The target is a nucleotidyltransferase domain-containing protein from an uncultured Adlercreutzia species: MAKIEKRYPLSLSDEYLDRVIDSIVGAVDTEQIYVFGSYARGEETPASDLDLYVVTDDDRGRFKCMDDIAWALMWMDMPKDVLANTVEEFNTRRKTLSAVESMVDREGVLLYG

The starting binder is a nanobody, numbered sequentially along its chain: QVQLVESGGRLVQTGGSLRLSCAASGDTFNIVSMGWFRQAPGKEREFVAAIKWSGGNTYYADSVAGRFTISRDNAKNTVALQMNSLKPEDTAIYYCAAYGFTRGGRLINYWGQGTQVTVSS

Folding the sequences together gives this model.
């Protein structure tokens, strides 16, 4: 029996997620976008944050990227968390059990890339 | 860690004007932007306007562009929404929102309790 992986819709339409992707990709040079946390595990409640991890080598730096992504997502009417890091940092930290990137690696749902 | 308090909501007539205010307190030095959302009866909450803390860039929903103006006072950690040419469809609870970095480097948003705006025909 094949294992069915949960992608979406969790509580978000394809159109909503496409707008999220377009907003992020329009804001920074984006390699990948993941959803992680409760939405990725199918455990979300109406109070849950949408946890987003953006892999980006944009040269403005990590915190400027996070700021610009958050600005591009100001239209979102739900709680959200935005993290970003470079390809190098993501690949390094995904092997570190205490790092959030290891959680993204284990349970993340790829939205883009 | 950040508390937001809205004020200024009331009953106004169509075509009227109203100014909402939102004061931020607590750990406010990590705020990067503030804005307003609204929720009409029976509808989902929708974005209204936002302003960057640094640089002052603004962004408006199409439904309010040209009628509403968002402004900030960084020294007082306040944001205001000037609403002109009000229509019955602007009737809603208006929520202040802020986005800021946590100590862990995450960017999260904070919400106020809301203030009621009612636009009568």
């Amino acid at each position: 029996m094949a294992k069915i992986e949960k992608r979406y819709p969790l509580s978000l339409s394809d159109e909503y997620l496409d707008r999220v992707i377009d907003s992020i990709v329009g804001a920074v040079d984006t390699e990948q976008i993941y959803v992680f946390g409760s939405y990725a595990r199918g455990e979300e409640t109406p109070a849950s944050d949408l946890d987003l991890y953006v892999v980006t080598d944009d040269d403005r730096g990590r915190f400027k990227c996070m700021d610009d992504i958050a600005w591009a997502l100001m239209w979102m009417d739900m709680p959200k968390d935005v993290l970003a890091n470079t390809v190098e940092e993501f690949n390094t930290r995904r092997k570190t059990l205490s790092a959030v990137e290891s959680m993204v690696d284990r349970e993340g749902v790829l939205l883009y890339g | 860690q950040v508390q937001l308090v809205e004020s200024g909501g009331r009953l106004v007539q169509t075509g009227g004007s109203l100014r909402l205010s939102c004061a931020a307190s607590g750990d406010t030095f990590n705020i990067v932007s503030m804005g307003w959302f609204r929720q009409a009866p029976g509808k989902e909450r929708e974005f209204v306007a936002a302003i960057k803390w640094s640089g002052g860039n603004t962004y408006y929903a199409d439904s309010v562009a040209g009628r509403f103006t968002i402004s900030r006072d960084n020294a007082k950690n306040t944001v205001a929404l000037q609403m002109n040419s009000l229509k019955p469809e602007d009737t809603a609870i208006y929520y202040c929102a802020a986005y800021g970095f946590t100590r862990g480097g995450r960017l999260i948003n904070y919400w106020g309790q809301g203030t009621q705006v009612t636009v009568s025909s």

Every structure and binding effect here is a computed estimate, untested by experiment.

We begin with A50I, in the binder's CDR2. The starting design has no reliable pose, so we cannot say what the alanine touches. Benchmarked against that start, the mutant ranks lower for predicted binding. Its pose is also uncertain, leaving no contacts to explain why. We keep the alanine.

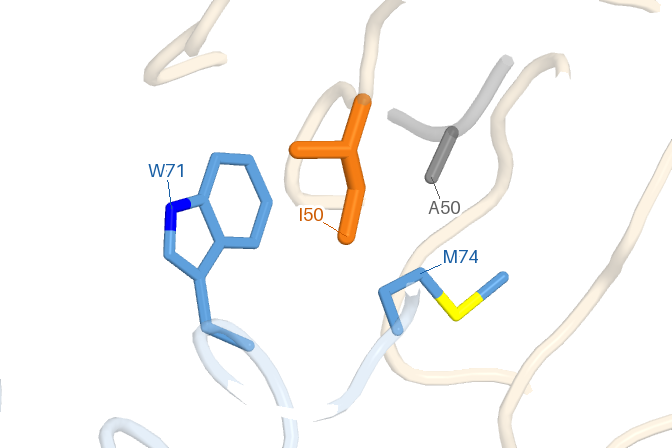
A50I near target W71 and M74, with the old side chain in gray, the new one in orange and target residues in blue. Throughout, dashed lines are the polar contacts of just the one model drawn; the discussion ignores those that don't recur across predictions.

Next is V32S, in CDR1, where the valine's contacts are likewise unknown. The short version: likely better binding. A pose now emerges in which the serine hydrogen-bonds to D67 on a target helix, something valine's side chain cannot do. That bond may help settle the binder, and this mutant becomes our baseline.

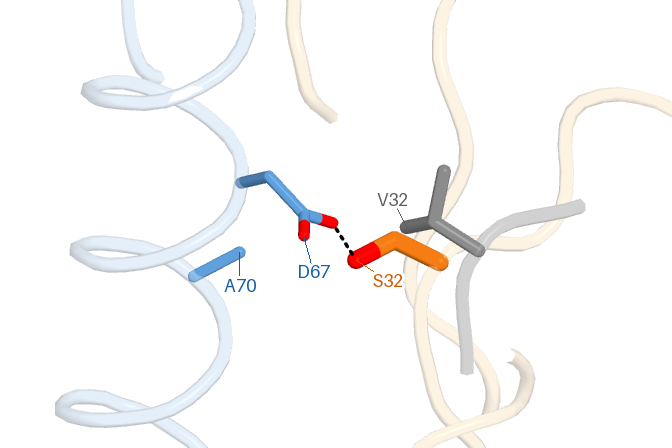
V32S beside target D67 and A70.

Now we make two changes, K52R/I108K. In CDR2, K52 pairs with target D67 and rests on W71; in CDR3, I108 only grazes target K80 and D81. The predicted outcome is an improvement. R52 keeps those contacts and adds a salt bridge to target D68, despite the positive K64 nearby. K108 bridges to target D49 and packs against D81. Both plausibly suit this acidic surface, though we cannot divide the credit. Both carry forward.

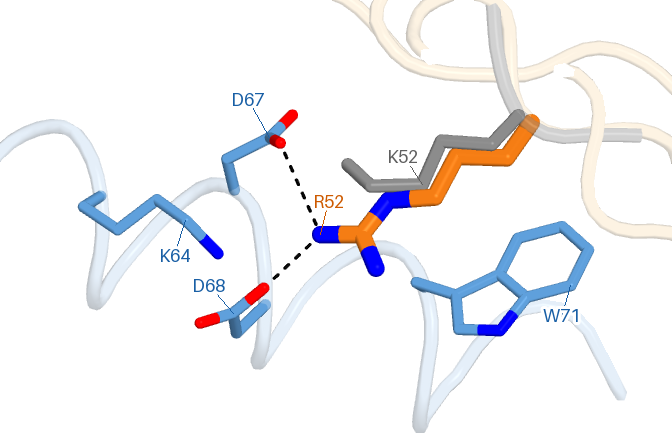
K52R among target K64, D67, D68 and W71.

Consider G35Y/K108Y. G35, in CDR1, brushes target M74, and K108 has its salt bridge to target D49. Against the baseline, this mutant ranks lower for predicted binding. Y35 packs on target M74 and hydrogen-bonds to the A70 backbone, but binder A50 and Y99 lose their hold on M74. Y108 gives up the salt bridge. Crowding and lost charge pairing could both contribute, and we keep neither mutation.

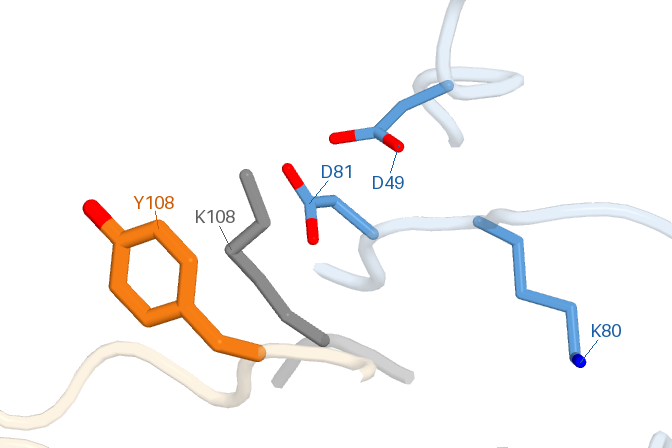
K108Y beside target D49, K80 and D81.

In S32A/R52K, we replace the serine bonded to target D67 and the arginine spanning D67, D68 and W71. In short, binding is likely much worse. Lysine retains the arginine's partners, but alanine hardly reaches D67, and binder N57 slips off target W71. The missing hydrogen bond is a natural suspect, though the pair does not isolate it. The baseline stands.

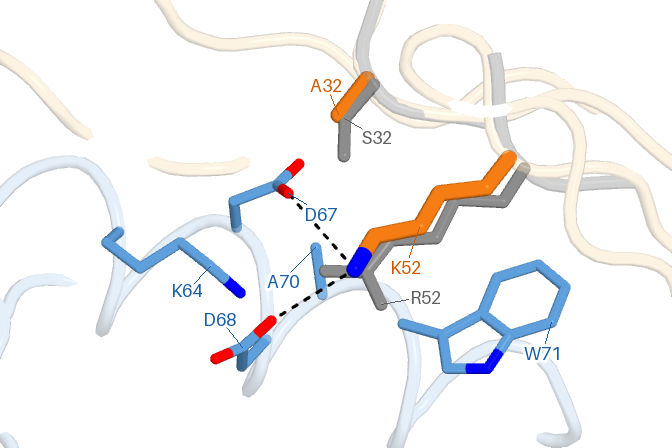
R52K and S32A with target K64, D67, D68, A70 and W71.

We turn to Y59L/Y99W. In CDR2, Y59 lies against target W71; in CDR3, Y99 lies against target A70, M74 and K80. The modeled outcome is a gain in binding. Leucine maintains the W71 contact, while tryptophan extends to target V82. Broader nonpolar coverage may outweigh the contacts lost between binder F47 and target W75, and binder F101 and target D67. This is the new baseline.

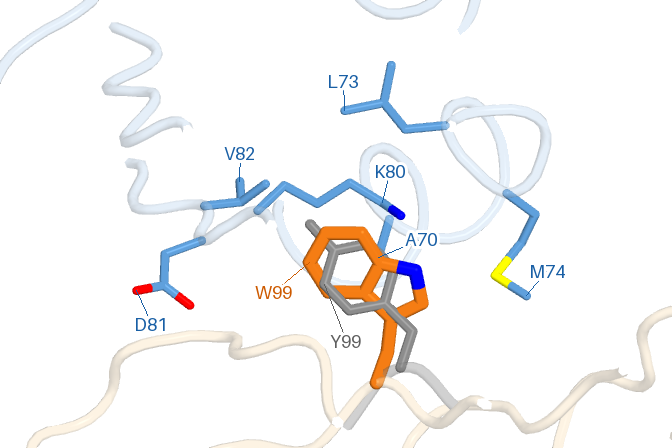
Y99W among target A70, L73, M74, K80, D81 and V82.

Next comes M34V/N109D. M34, in CDR1, skims target M74. N109, in CDR3, packs against target K80 and hydrogen-bonds to it, including backbone to backbone. Compared with the baseline, predicted binding is weaker. V34 remains marginal. D109 gains a salt bridge to K80 but sits near the target's negative D49, and binder K108 loses its contacts with target D81. That trade may be unfavorable, or the valine may be responsible. We keep neither.

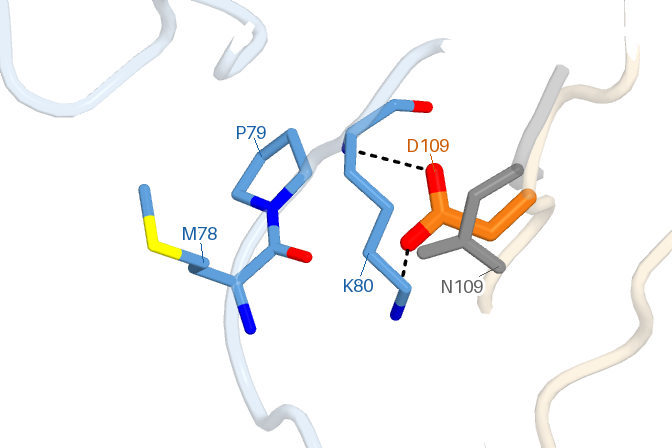
N109D beside target M78, P79 and K80.

Take A50M/N57F/G105Y. A50 packs against target W71 and M74, N57 in CDR2 grazes W71, and G105 in CDR3 lightly touches target R62, F63, M66 and L83. The short version: likely far worse binding. None of the three larger side chains gains a partner. The contacts do not explain so large a drop, although added bulk or the loss of glycine's flexibility might. We set this mutant aside.

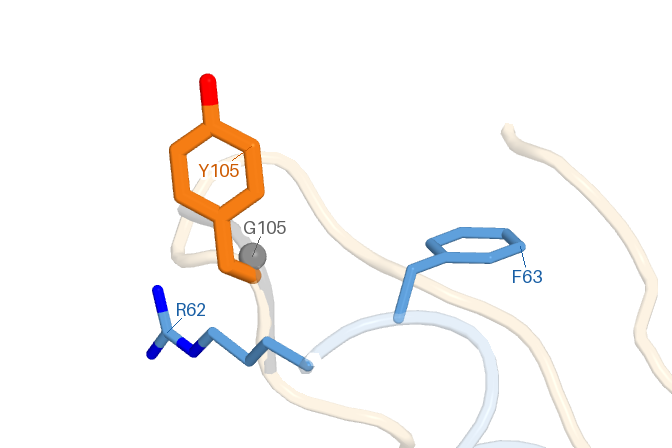
G105Y near target R62 and F63.

We make a single change in CDR2, T58I, where threonine just brushes target W71. The predicted outcome is essentially no change. Isoleucine is equally peripheral, and a new contact between binder W111 and target P79 brings no evident benefit. The baseline keeps its threonine.

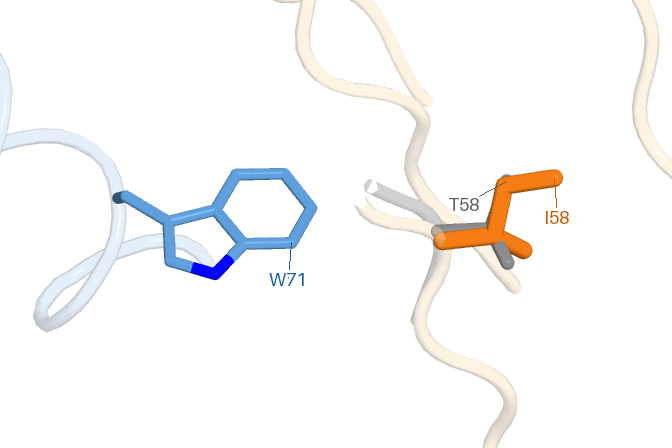
T58I near target W71.

Now G56D/W99L. G56, in CDR2, has no lasting contact with the target, while W99 covers target A70, M74, K80 and V82. Benchmarked against the baseline, the mutant ranks lower for predicted binding. D56 finds no partner, and leucine no longer reaches V82. The cost could come from reduced packing or from replacing a loop glycine with an acid. The baseline is unchanged.

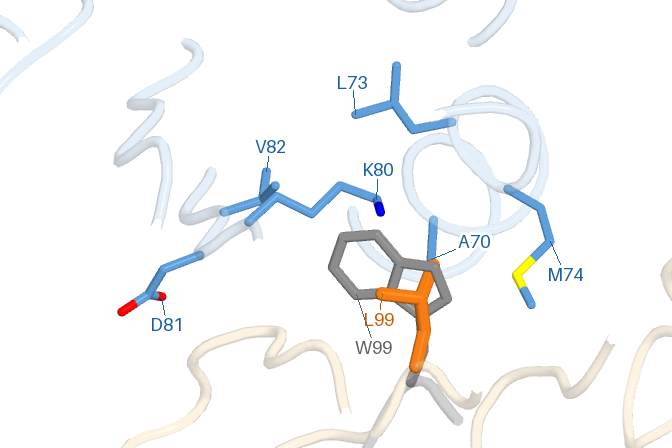
W99L among target A70, L73, M74, K80, D81 and V82.

G105F/K108N/N109Q lies wholly in CDR3. G105 skims the target around F63, K108 bridges to both target D49 and D81, and N109 hydrogen-bonds to target K80. In brief, expect much worse binding. F105 packs on F63 and Q109 preserves hydrogen bonds to K80, but N108 loses both salt bridges. Losing that charge is a plausible cause, as is replacing the glycine. None carries forward.

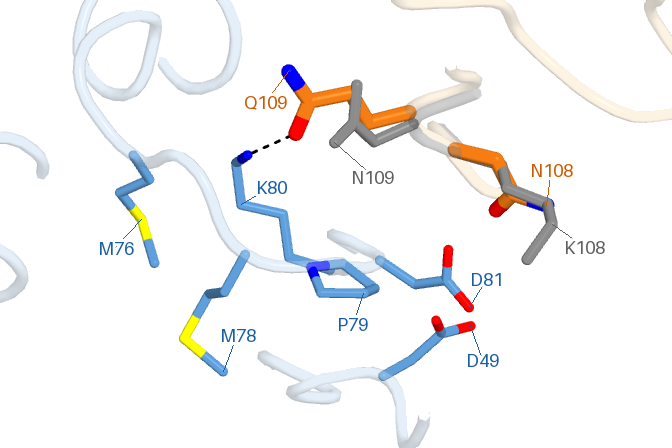
N109Q and K108N with target D49, M76, M78, P79, K80 and D81.

Another set of changes is R52P/R106I/N109Y. R52 pairs with target D67 and D68, R106 in CDR3 pairs with target D51 and D81, and N109 holds target K80. The predicted outcome is a steep decline. The model can no longer place the binder reliably. Removing two arginines from their acidic partners probably matters, and proline may also distort CDR2. We stay with the baseline.

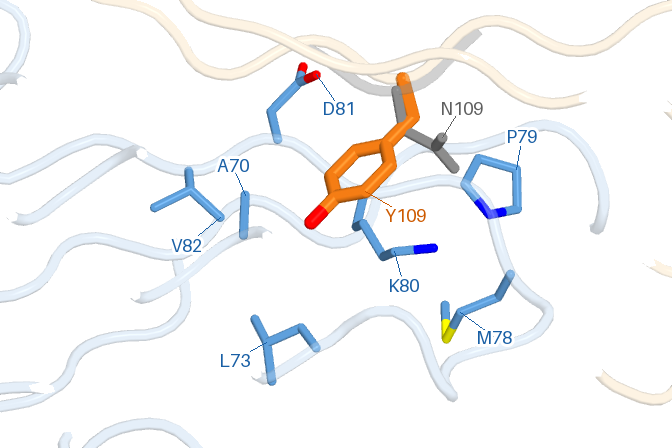
N109Y, overlaid on the earlier design's pose, with target A70, L73, M78, P79, K80, D81 and V82.

Then there is R106K/L107F/N109E. Between R106, with its two salt bridges, and N109, bonded to target K80, sits L107, which packs on target M66 and A70 and pairs its backbone with V82. Against the baseline, predicted binding is far weaker. K106 bridges only to target D81. F107 loses the backbone bond, and E109 trades its hydrogen bonds for a salt bridge to K80. Binder W99 also loses most of its packing. The loop seems to fit the target's strand less well, and we discard all three.

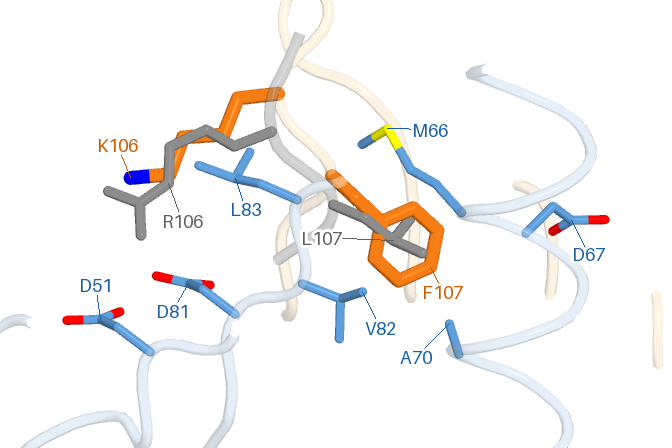
L107F and R106K with target D51, M66, D67, A70, D81, V82 and L83.

Consider S33V/S54G/W99L. S33, in CDR1, rests on target W71; S54, in CDR2, has no consistent partner; and W99 spans target A70, M74, K80 and V82. The short version: likely no change. V33 adds packing on A70 and M74, G54 stays out of contact, and L99 gives up V82. The effects may cancel, or each may be small. The baseline stays.

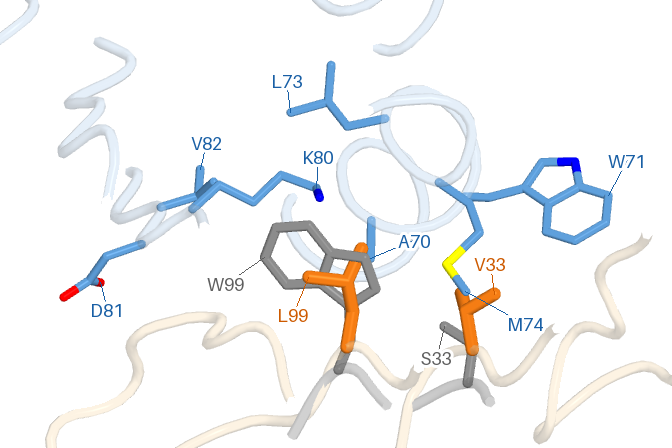
W99L and S33V with target A70, W71, L73, M74, K80, D81 and V82.

Now we change CDR3 with W99L/F101L/N109D. W99 covers that same patch, F101 packs on target F63 and M66, and N109 bonds to target K80. The predicted outcome is an improvement. L99 loses V82, L101 keeps both partners, and D109 forms a salt bridge to K80. Binder L107 gains target I69, and binder F47 regains target W75. The smaller side chains may let the loop seat better. W99L and N109D have each appeared in weaker mutants, so either context matters or their companions drive the results. All three enter the baseline.

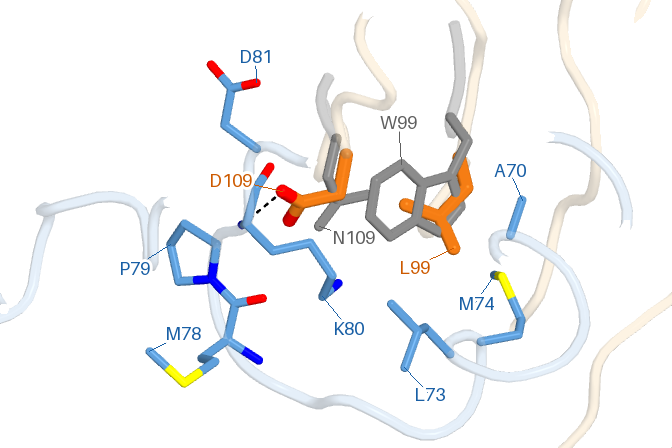
W99L and N109D with target A70, L73, M74, M78, P79, K80 and D81.

Next is S32R/L59Y/G100A. S32 hydrogen-bonds to target D67, L59 rests on target W71, and G100, in CDR3, makes no sustained contact. Compared with the baseline, the mutant ranks higher for predicted binding. R32 forms a salt bridge to D67 and lays its long side chain against target F63 and A70. The restored Y59 still packs on W71, and A100 stays out of contact. Arginine offers the most visible explanation, though alanine could also steady the loop. We carry all three forward.

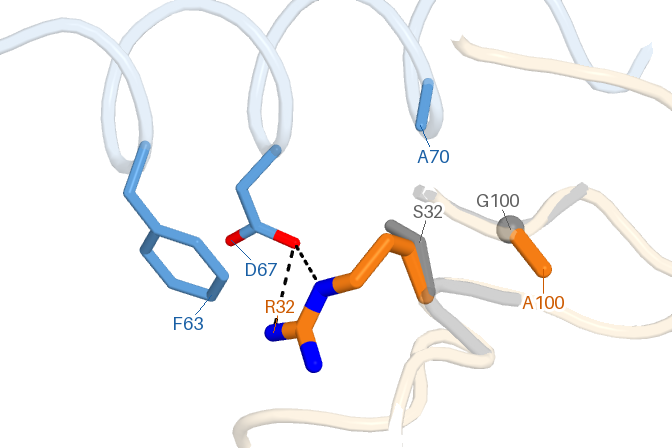
S32R and G100A with target F63, D67 and A70.

We try L99F, where leucine packs against target A70, M74 and K80. In short, binding is likely worse. Phenylalanine retains only K80, although binder L107 picks up target M66. Tyrosine and tryptophan both reached A70 and M74 in earlier designs, so the problem seems to be this ring's fit in this loop, more than size alone. Leucine stays.

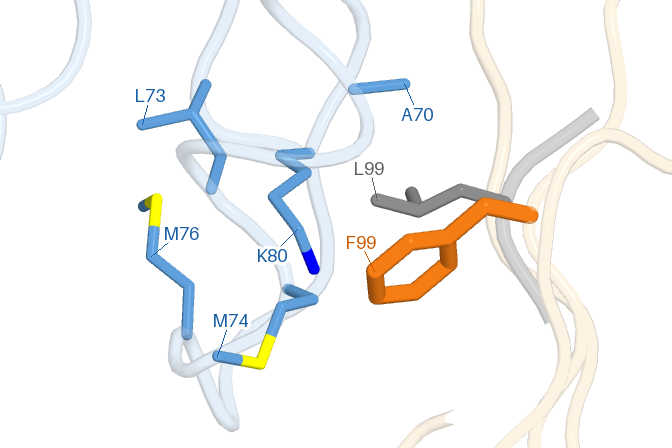
L99F among target A70, L73, M74, M76 and K80.

We also make the changes S33K/G105N. S33 packs against target W71 and M74, and the G105 backbone hydrogen-bonds to target R62. The predicted outcome is a large decline. The binder adopts a different pose, where K33 bridges to target D68 but loses M74, and N105 has no stable contact. Either mutation might disrupt the original fit, so we keep neither.

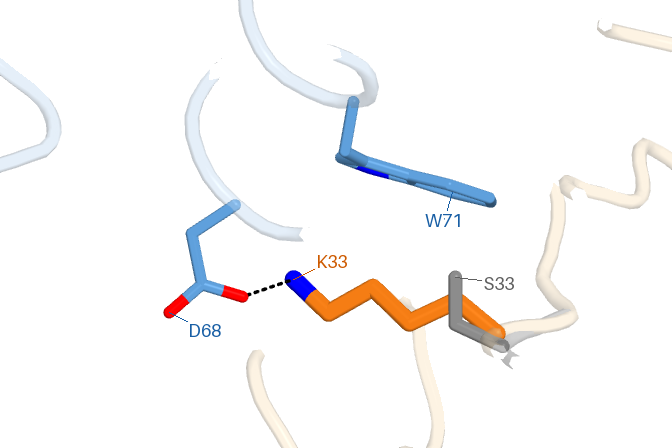
S33K with target D68 and W71, the old binder overlaid on the new pose.

The best design overall is therefore the baseline reached with S32R/L59Y/G100A. It differs from the start by V32R/K52R/Y99L/G100A/F101L/I108K/N109D, with a confidently modeled interface and far better predicted binding: QVQLVESGGRLVQTGGSLRLSCAASGDTFNIRSMGWFRQAPGKEREFVAAIRWSGGNTYYADSVAGRFTISRDNAKNTVALQMNSLKPEDTAIYYCAALALTRGGRLKDYWGQGTQVTVSS

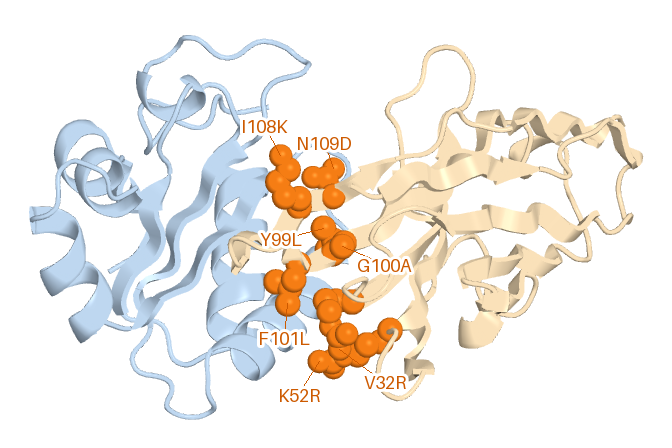
The final complex, with the target in pale blue, the binder in pale orange and side chains that differ from the start as orange spheres.

So what does this target want? The predictions favor positive side chains facing its aspartates: binder R32 and R52 at the helix carrying D67 and D68, and binder R106 and K108 around D81 and D49. Along the target's strand, they favor L107, whose backbone pairs with V82, and a short polar residue at binder position 109, aspartate or asparagine, to hold K80.

They also favor close-fitting nonpolar contacts. Binder L99 covers target A70 and M74, and binder L101 covers target F63 and M66. Small residues at binder positions 33 and 50 sit against target W71 and M74, Y59 adds packing on W71, and framework F37 and F47 meet target M74 and W75.

The predictions argue against removing those positive charges, adding bulk at binder positions 35 or 50, or using phenylalanine at 99. They also favor keeping G105, since every mutant replacing it fares far worse, though always alongside other mutations. And a new salt bridge is no guarantee of better predicted binding when the packing or backbone pairing around it is lost.